# Sequence Changes in a Minibinder Against a Gammaproteobacterial Mobilization Protein

The target is a mobilization protein from Gammaproteobacteria, possibly a single domain of it. The binder is a 67-residue helical minibinder. Every structure and every binding effect described here is computed; nothing has been measured.

Target sequence: MLISSFHERQTRNNEKIKQLLNFLKEETYSDFKTLMLLFGFRDHKSLYSLLAKTERMGLIQKHVLESRTMKISLWGITSDGWRWC

Starting binder sequence: SAFLEIVEEFLKAIEDLDELLEIIEEIMDFLERAFEEGAISEETYRRQLRAFRKLARKAIRVKREEQ

A model of the two together, with the target as the first chain:
Amino acid sequence: MLISSFHERQTRNNEKIKQLLNFLKEETYSDFKTLMLLFGFRDHKSLYSLLAKTERMGLIQKHVLESRTMKISLWGITSDGWRWC
Amino acid sequence: SAFLEIVEEFLKAIEDLDELLEIIEEIMDFLERAFEEGAISEETYRRQLRAFRKLARKAIRVKREEQ
Repeated sequence: MLISSFHERQTRNNEKIKQLLNFLKEETYSDFKTLMLLFGFRDHKSLYSLLAKTERMGLIQKHVLESRTMKISLWGITSDGWRWC
Repeated sequence: SAFLEIVEEFLKAIEDLDELLEIIEEIMDFLERAFEEGAISEETYRRQLRAFRKLARKAIRVKREEQ
């Protein structure tokens, strides 16, 4: 793996994290389907990876709304997320 | 607002009126917690709460008419 290739990939990942956080600052919370449309990812694994990484960094938090028949996951920005971007 | 569209679809899928009322309360508590924890500004909280109350009243009205 070339140093410049690793740096370029890391930079692109950081830009997507910023995009995610800025969206959540305005929209309060969002679900997986909406975020797929926002980023235009071709497959769900790309968005799952972004969300998991961002949550591991403590910048977003997953919340669940649940009825007797269904549940939805919503991601919201944290205080650390506000400071990071 | 993406949030309001998401919760509106969620509320529409709830068949039971009592459950609908419970979920509406949970969403209002959710918004309040988001504001208290600093995840949203007061301006965003007030705007989202006002809009959510409108769609909640509509969802309740529709469900009552189906009963």

The site on the target combines three kinds of surface. Helical residues supply Phe23, Lys25, Glu26, Glu27, Thr34, Leu38, Ser79 and Trp82. Strands supply Gln61, His63, Val64, Leu65, Glu66, Lys71, Ile72, Leu74 and Ile77. Loops supply Thr28, Tyr29, Ser30 and Asp31, together with Ser67, Arg68, Thr69 and Met70. The surface is therefore largely nonpolar, with charged residues set among the greasy ones.

In the starting model, the binder's first helix lays Phe3, Ile6, Phe10 and Ala13 against this surface, while Asp16 and Glu19 engage target Arg68. The second helix contributes Ile27, Phe30 and Ala34. Further along, the backbone of Ala39 hydrogen-bonds to target Trp82, and Gln48 on the third helix hydrogen-bonds to target Thr28. Each mutant below is compared with the parent sequence, meaning the best design up to that point.

## 1. Glu22→His

In silico, Glu22→His should not alter affinity for the target, and the parent sequence stays as it is. Glu22 sits on the binder's second helix, where it makes only marginal contact with target Arg68. His22 has no lasting contact with the target at all. The replacement gives up a favorable charge pairing on paper, but the original contact is probably too slight for its loss to matter.

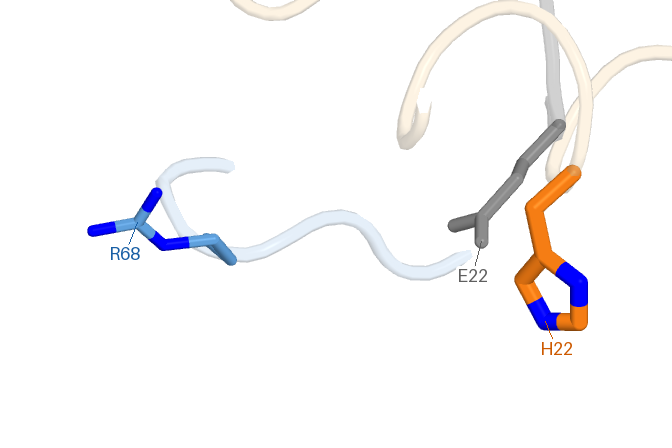
Close-up of Glu22→His near target Arg68, with the old side chain in gray, the new one in orange and the target's residues in blue. These views use one predicted model apiece and draw its polar contacts as dashes; the text counts only contacts that most of the models share.

## 2. Glu22→Asp

The outcome of Glu22→Asp is no real change in predicted binding to the target, so the parent sequence is retained. Aspartate keeps the negative charge on a shorter side chain, and the marginal contact with target Arg68 disappears. Elsewhere, the binder's Phe30 no longer packs against target Leu74. The shorter reach of aspartate plausibly accounts for the lost contact at position 22.

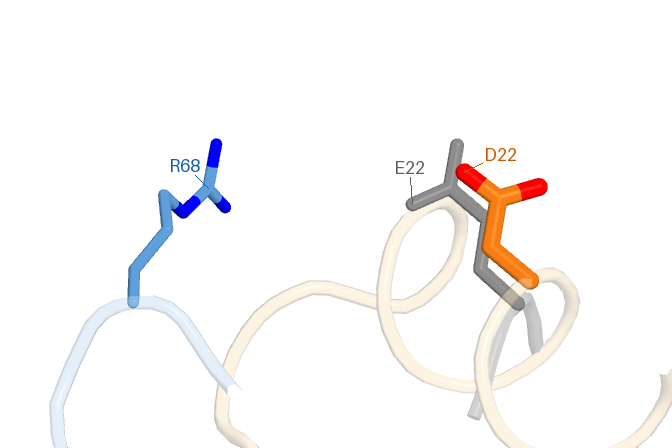
Close-up of Glu22→Asp, shown with target Arg68.

## 3. Glu22→Met

The Glu22→Met variant of the binder keeps its predicted affinity, and the parent sequence again stands. Methionine replaces a charged side chain with a nonpolar one and makes no stable contact with the target. Phe30 loses its packing on target Leu74 here too. An uncharged side chain cannot form a salt bridge with Arg68, yet the prediction is indifferent, which suggests that position 22 lies at the margin of the interface.

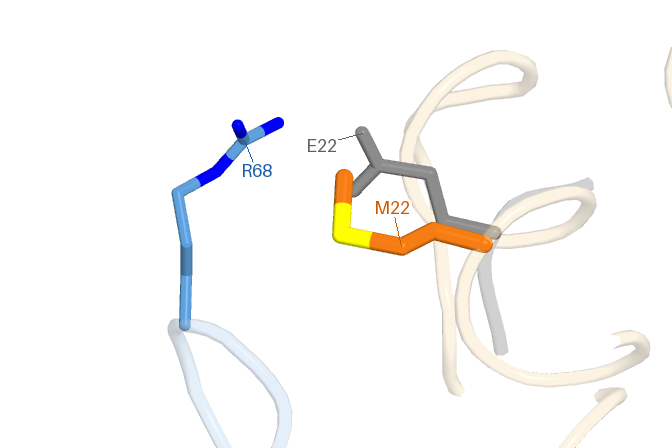
Close-up of Glu22→Met, shown with target Arg68.

## 4. Ala2→Tyr

What is modeled in this case is Ala2→Tyr, and it appears to enhance binding to the target. The mutant becomes the new parent sequence. Ala2, near the start of the first helix, offers only a backbone hydrogen bond to target Glu27. Tyr2 keeps that bond and adds packing against target Phe23, Glu27, Thr34 and Leu38. Phe3 also gains a backbone hydrogen bond to Glu27, while Ile6 gives up its contact with Leu74. The likely reason for the gain is that a large aromatic side chain covers nonpolar surface that alanine is too small to reach.

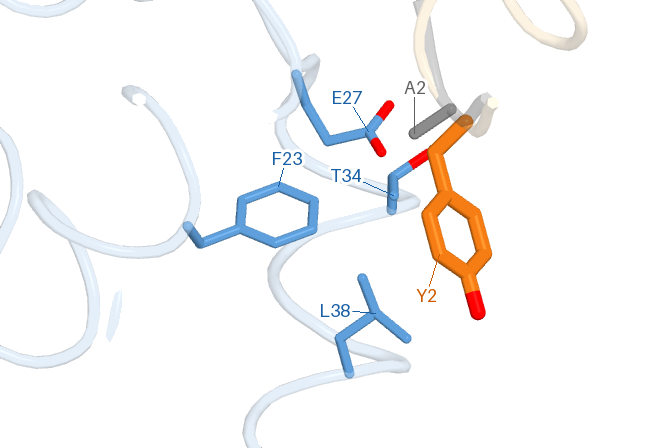
Close-up of Ala2→Tyr, shown with target Phe23, Glu27, Thr34 and Leu38.

## 5. Tyr2→Leu

Relative to the parent sequence, Tyr2→Leu weakens the predicted association with the target, and Tyr2 is kept. Leu2 still packs on target Phe23 and Thr34, and its backbone still hydrogen-bonds to Glu27. The packing on Glu27 and Leu38 is gone. Leucine is nonpolar but smaller than tyrosine and has no ring, which probably explains the narrower coverage.

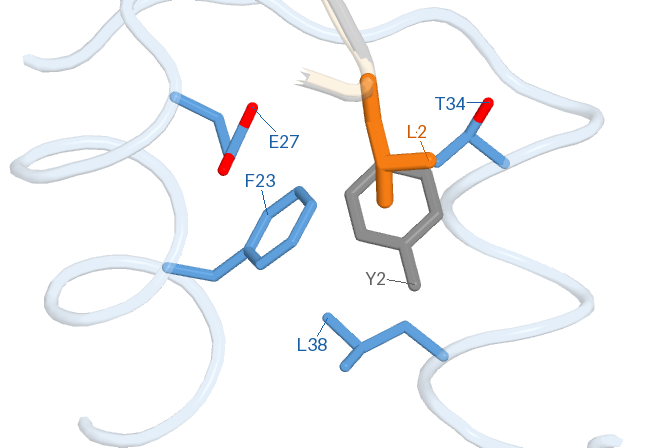
Close-up of Tyr2→Leu, shown with target Phe23, Glu27, Thr34 and Leu38.

## 6. Ile14→Pro

Ile14→Pro / the target: unfavorable, by a large predicted margin. The parent sequence is unchanged. Ile14 lies in the loop after the first helix and only grazes target Ser67, so little direct contact is at stake. Pro14 cannot be placed reliably in the model, which leaves no new contacts to compare. Proline's rigid ring restricts the backbone, and a disturbed loop is one possible cause of so large a loss.

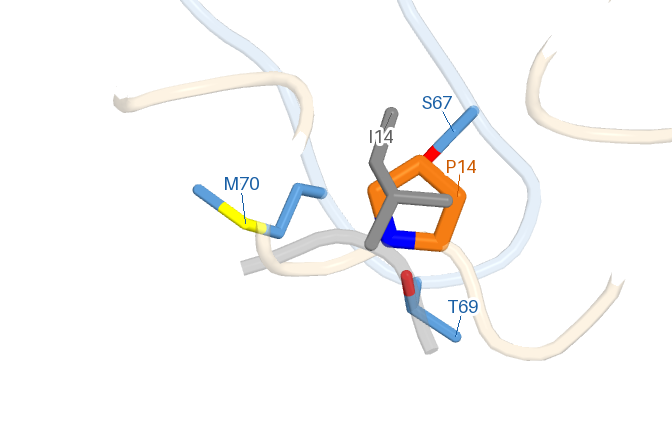
Close-up of Ile14→Pro, shown with target Ser67, Thr69 and Met70.

## 7. Gln48→Asn

In silico, Gln48→Asn should not alter affinity for the target, and Gln48 remains in the parent sequence. This position is on the third helix, where glutamine hydrogen-bonds to target Thr28. Asparagine, shorter but carrying the same amide group, retains that hydrogen bond. The one recorded cost is elsewhere: the binder's Phe3 stops packing on Thr28. The shared amide chemistry probably explains why the two residues are interchangeable here.

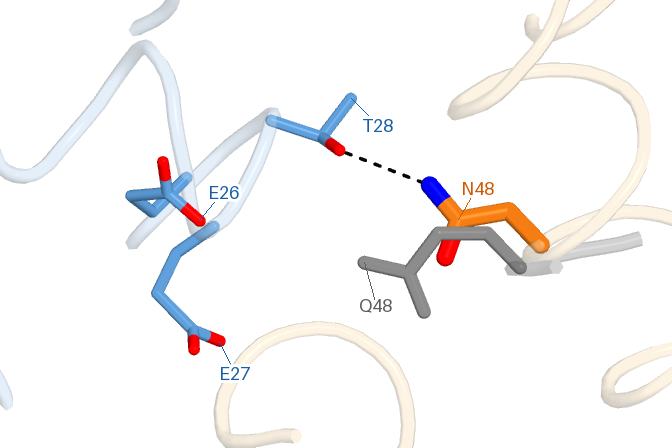
Close-up of Gln48→Asn, shown with target Glu26, Glu27 and Thr28.

## 8. Ala13→Val

The outcome of Ala13→Val is a predicted loss of binding to the target, so Ala13 is kept. Ala13 faces target Met70 from the end of the first helix, and Val13 packs on the same methionine. The contacts therefore do not explain the loss. Valine is bulkier than alanine, and the space beside Met70 may be too tight for the extra volume.

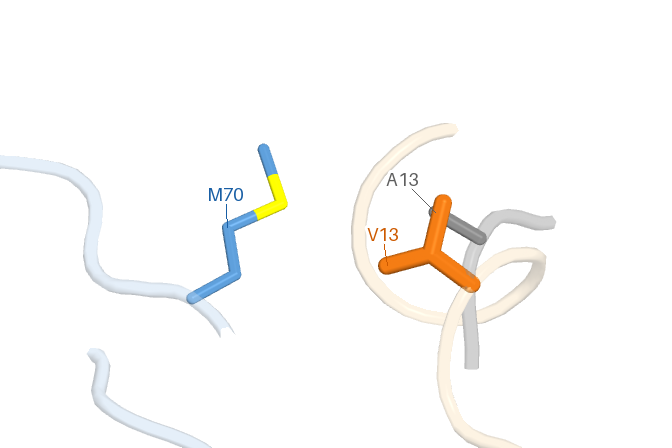
Close-up of Ala13→Val, shown with target Met70.

## 9. Ala13→Tyr/Glu19→Asp

The Ala13→Tyr/Glu19→Asp variant of the binder loses predicted affinity, and the parent sequence stands. Tyr13 still packs on target Met70. On the second helix, Glu19 packs on target Ser67 and Arg68 and its side chain hydrogen-bonds to the backbone of Arg68. Asp19 forms a salt bridge with Arg68 but loses both that hydrogen bond and the contact with Ser67. Aspartate's shorter side chain may account for the change at position 19, although the two replacements cannot be weighed separately.

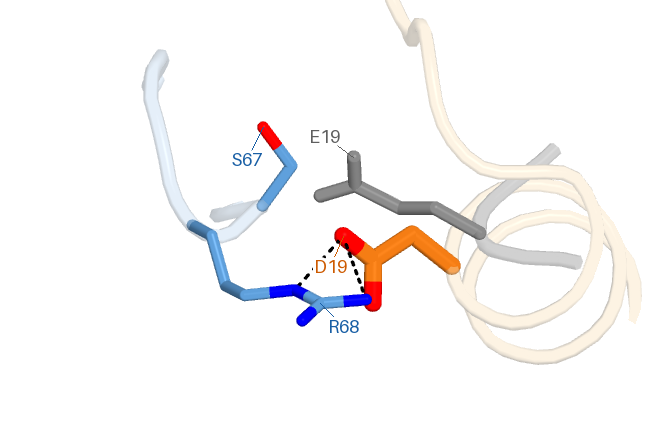
Close-up of Glu19→Asp, shown with target Ser67 and Arg68.

## 10. Tyr2→Phe/Ile6→Leu

What is modeled in this case is Tyr2→Phe/Ile6→Leu, and it appears to impair binding to the target. Neither replacement is carried forward. Phe2 retains the packing on target Phe23, Glu27 and Thr34 and the backbone hydrogen bond to Glu27, but loses Leu38. One helical turn along, Ile6 packs on target Ser30 and Asp31, whereas Leu6 contacts Asp31 and Ile72. Phe3 also loses Thr28. Phenylalanine lacks tyrosine's hydroxyl group, which may matter, but the loss cannot be assigned to either position.

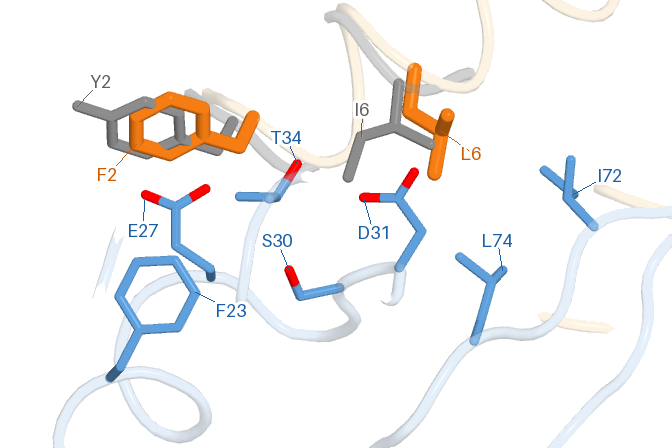
Close-up of Tyr2→Phe/Ile6→Leu, shown with target Phe23, Glu27, Ser30, Asp31, Thr34, Ile72 and Leu74.

## 11. Phe3→Leu

Relative to the parent sequence, Phe3→Leu weakens the predicted association with the target, and Phe3 is retained. On the first helix, Phe3 packs on target Thr28 and Tyr29 while its backbone hydrogen-bonds to Glu27. Leu3 keeps the hydrogen bond and the contact with Tyr29 but not the one with Thr28. Leucine's smaller, non-aromatic side chain probably fills this part of the site less well.

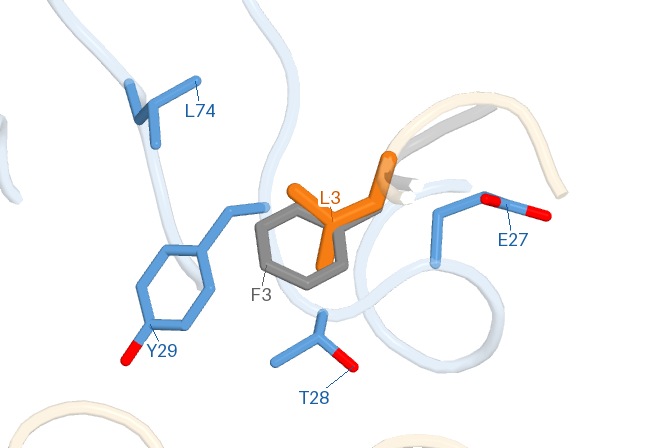
Close-up of Phe3→Leu, shown with target Glu27, Thr28, Tyr29 and Leu74.

## 12. Ile23→His/Glu26→His

Ile23→His/Glu26→His / the target: unfavorable, as predicted. The parent sequence is unchanged. Both positions are on the second helix and begin with slight contacts, Ile23 with target Glu66 and Glu26 with target Val64 and Leu65. His23 gains a side-chain hydrogen bond to the backbone of Glu66 and packs on Ser67, while His26 only grazes Leu65. Elsewhere, Glu19 loses Ser67 and Ile27 loses Leu65, though Ile6 gains Ile72 and Leu74. The new polar contact evidently does not make up for the whole change, and the contacts do not show which histidine costs more.

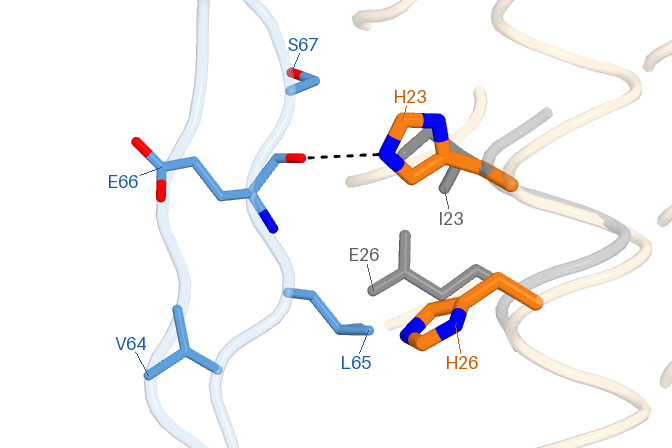
Close-up of Ile23→His/Glu26→His, shown with target Val64, Leu65, Glu66 and Ser67.

## 13. Phe3→Ile/Ile14→Phe

In silico, Phe3→Ile/Ile14→Phe should lower affinity for the target by a large margin, and the parent sequence is kept. Phe3 anchors the first helix against target Thr28 and Tyr29, while Ile14 merely touches Ser67. Neither new side chain has a trustworthy position in the model, so contacts cannot explain the result. Losing the aromatic ring at position 3 may contribute, but the bulkier residue at position 14 arrives with it and the two effects remain entangled.

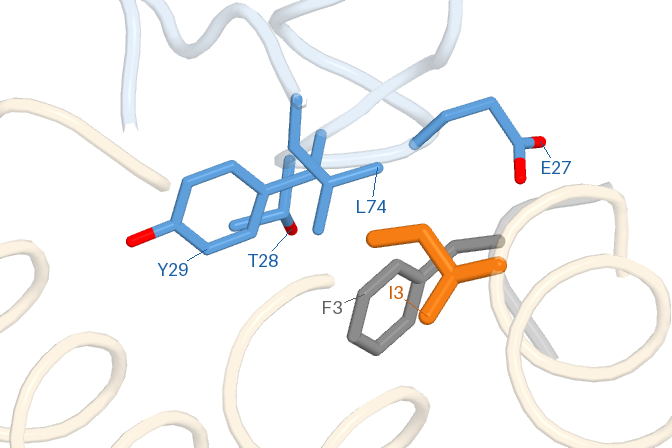
Close-up of Phe3→Ile, shown with target Glu27, Thr28, Tyr29 and Leu74.

## 14. Glu26→Gln/Thr44→Ala

The outcome of Glu26→Gln/Thr44→Ala is a predicted loss of binding to the target, and neither replacement is adopted. Glu26 makes slight contact with target Val64 and Leu65, and Thr44, on the third helix, with target Lys25 and Thr28. Gln26 and Ala44 have no persistent contacts, and Phe3 loses Thr28. Glutamine removes a negative charge and alanine removes a hydroxyl group; either could matter, and the mutant does not separate them.

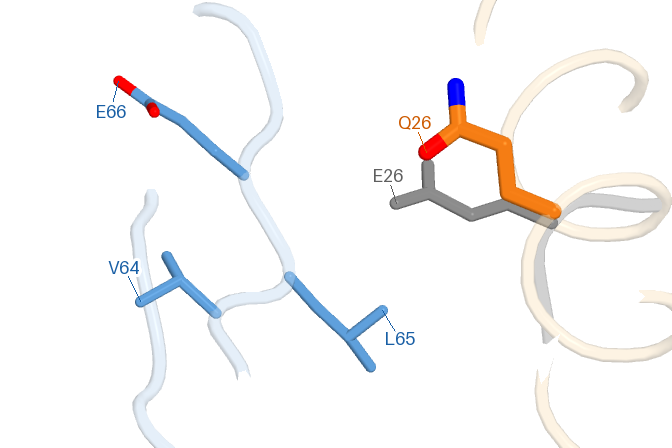
Close-up of Glu26→Gln, shown with target Val64, Leu65 and Glu66.

## 15. Ile14→Val/Glu37→Arg

The Ile14→Val/Glu37→Arg variant of the binder loses predicted affinity, so the parent sequence stays. Val14 grazes target Ser67 much as Ile14 does. Glu37, at the end of the second helix, hydrogen-bonds to target Gln61; Arg37 instead hydrogen-bonds through its backbone to target Ser79. Ile23 also gains packing on Ser67. The lost bond to Gln61 is the clearest change and a plausible cause, but a contribution from Val14 cannot be excluded.

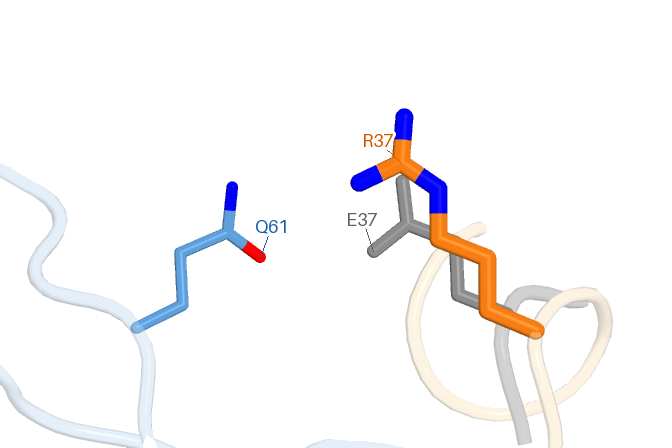
Close-up of Glu37→Arg, shown with target Gln61.

## 16. Ala39→Trp

What is modeled in this case is Ala39→Trp, and it appears to impair binding to the target. Ala39 is retained. This loop residue hydrogen-bonds to target Trp82 through its backbone, and Trp39 preserves that bond while adding packing on target Gln61, Ile77 and Thr78. The contacts alone would suggest a gain, so they do not explain the loss. Tryptophan's bulk may carry a cost in this loop that a list of contacts does not reveal.

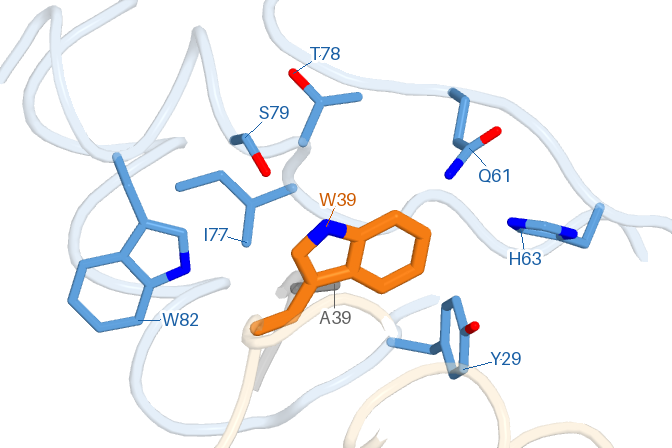
Close-up of Ala39→Trp, shown with target Tyr29, Gln61, His63, Ile77, Thr78, Ser79 and Trp82.

## 17. Ile6→Tyr

Relative to the parent sequence, Ile6→Tyr greatly weakens the predicted association with the target, and Ile6 is kept. Ile6 packs on target Ser30 and Asp31 from the middle of the first helix. Tyr6 has no reliable placement, so its contacts cannot be compared with the old ones. Tyrosine is much larger than isoleucine and adds a polar hydroxyl group, and the likeliest difficulty is simply one of size.

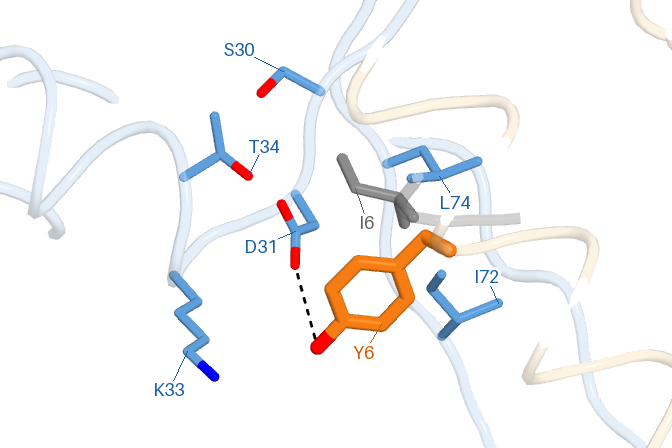
Close-up of Ile6→Tyr, shown with target Ser30, Asp31, Lys33, Thr34, Ile72 and Leu74.

## 18. Ala13→Gly/Ile27→Val

Ala13→Gly/Ile27→Val / the target: favorable, as predicted. The mutant becomes the new parent sequence. Gly13 retains only slight contact with target Thr69 and Met70, while Val27, on the second helix, still packs on target Leu65 as Ile27 does. Phe30 gains a backbone hydrogen bond to target Tyr29, and Phe3 loses Thr28. Both replacements trim side-chain volume, which may ease the fit, but the gain belongs to the pair and cannot be divided between them.

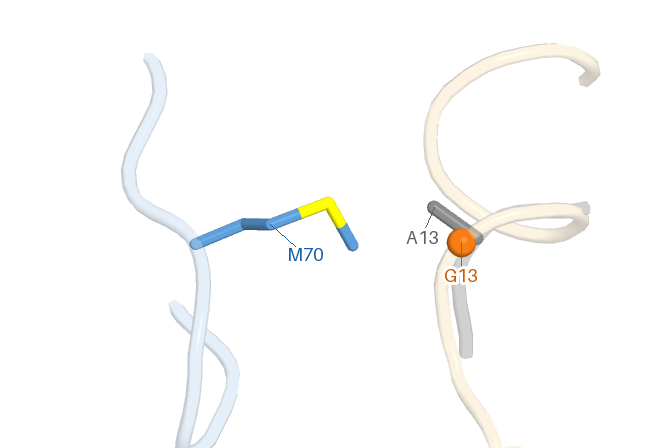
Close-up of Ala13→Gly, shown with target Met70.

## 19. Phe30→Met

In silico, Phe30→Met should raise affinity for the target by a large margin, and the mutant replaces the parent sequence. Phe30, on the second helix, packs on target Tyr29, His63, Leu65 and Leu74 and makes a backbone hydrogen bond to Tyr29. Met30 keeps the first three packing contacts but loses Leu74 and the hydrogen bond. Ala34 also loses Tyr29, while Glu26 gains packing on His63. The contact tally does not account for so large a gain; methionine's flexible, unbranched side chain may fit better among these residues than a rigid ring.

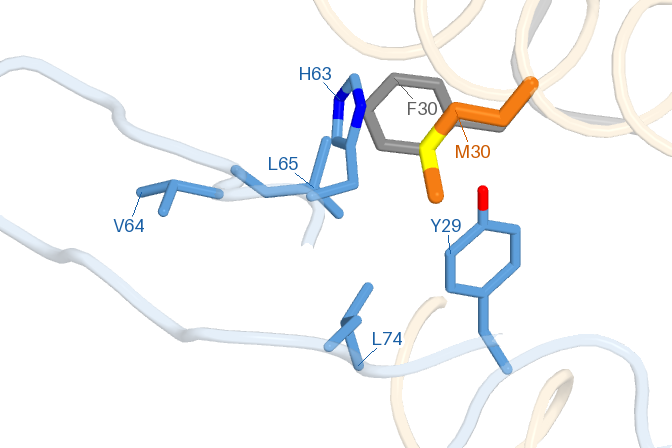
Close-up of Phe30→Met, shown with target Tyr29, His63, Val64, Leu65 and Leu74.

## The final sequence

The best design overall is the mutant from the last trial. It differs from the starting sequence by Ala2→Tyr, Ala13→Gly, Ile27→Val and Phe30→Met, and its predicted binding is far better than that of the start.

Final binder sequence: SYFLEIVEEFLKGIEDLDELLEIIEEVMDMLERAFEEGAISEETYRRQLRAFRKLARKAIRVKREEQ

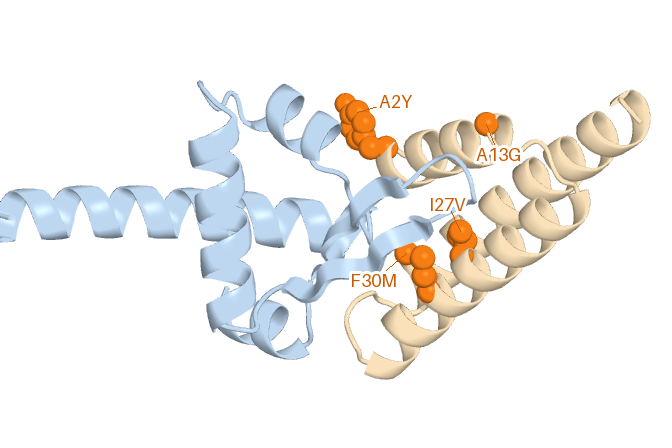
The whole final complex, with the target in pale blue, the binder in pale orange and the side chains that differ from the start as orange spheres.

## What this target wants from a binder

The predictions favor a first helix with aromatic residues at its start. Position 2 does best with tyrosine, which covers target Phe23, Glu27, Thr34 and Leu38; alanine and leucine are both predicted to be weaker, and phenylalanine is tested only alongside another change. Position 3 favors phenylalanine over leucine against Tyr29. Position 6 favors isoleucine, with tyrosine strongly disfavored. Phe10 packs across target Leu65, Glu66, Met70, Lys71 and Ile72, but it is never varied, so its importance is inferred from contacts alone.

Near target Met70, position 13 appears to want a small residue. Valine alone is unfavorable, and glycine appears in a favorable pair, though its own share is unknown. Proline is best avoided at position 14.

On the second helix, methionine at position 30 is strongly favored over phenylalanine. Val27 is acceptable within its pair. Acidic residues suit the polar parts of the site: Asp16 and Glu19 engage target Arg68, Glu26 hydrogen-bonds to His63 in the final model, and Glu37 hydrogen-bonds to Gln61. Replacements at 19, 26 and 37 all accompany predicted losses, but always together with a second change, so the case for each is suggestive only.

Position 39 favors a small side chain, since tryptophan adds contacts and still loses predicted affinity. Position 48 needs an amide, with glutamine and asparagine equivalent, and position 22 tolerates very different residues. The broader lesson is that added contacts help when they cover open nonpolar surface, as at position 2, but a longer list of contacts is not in itself a sign of a better binder.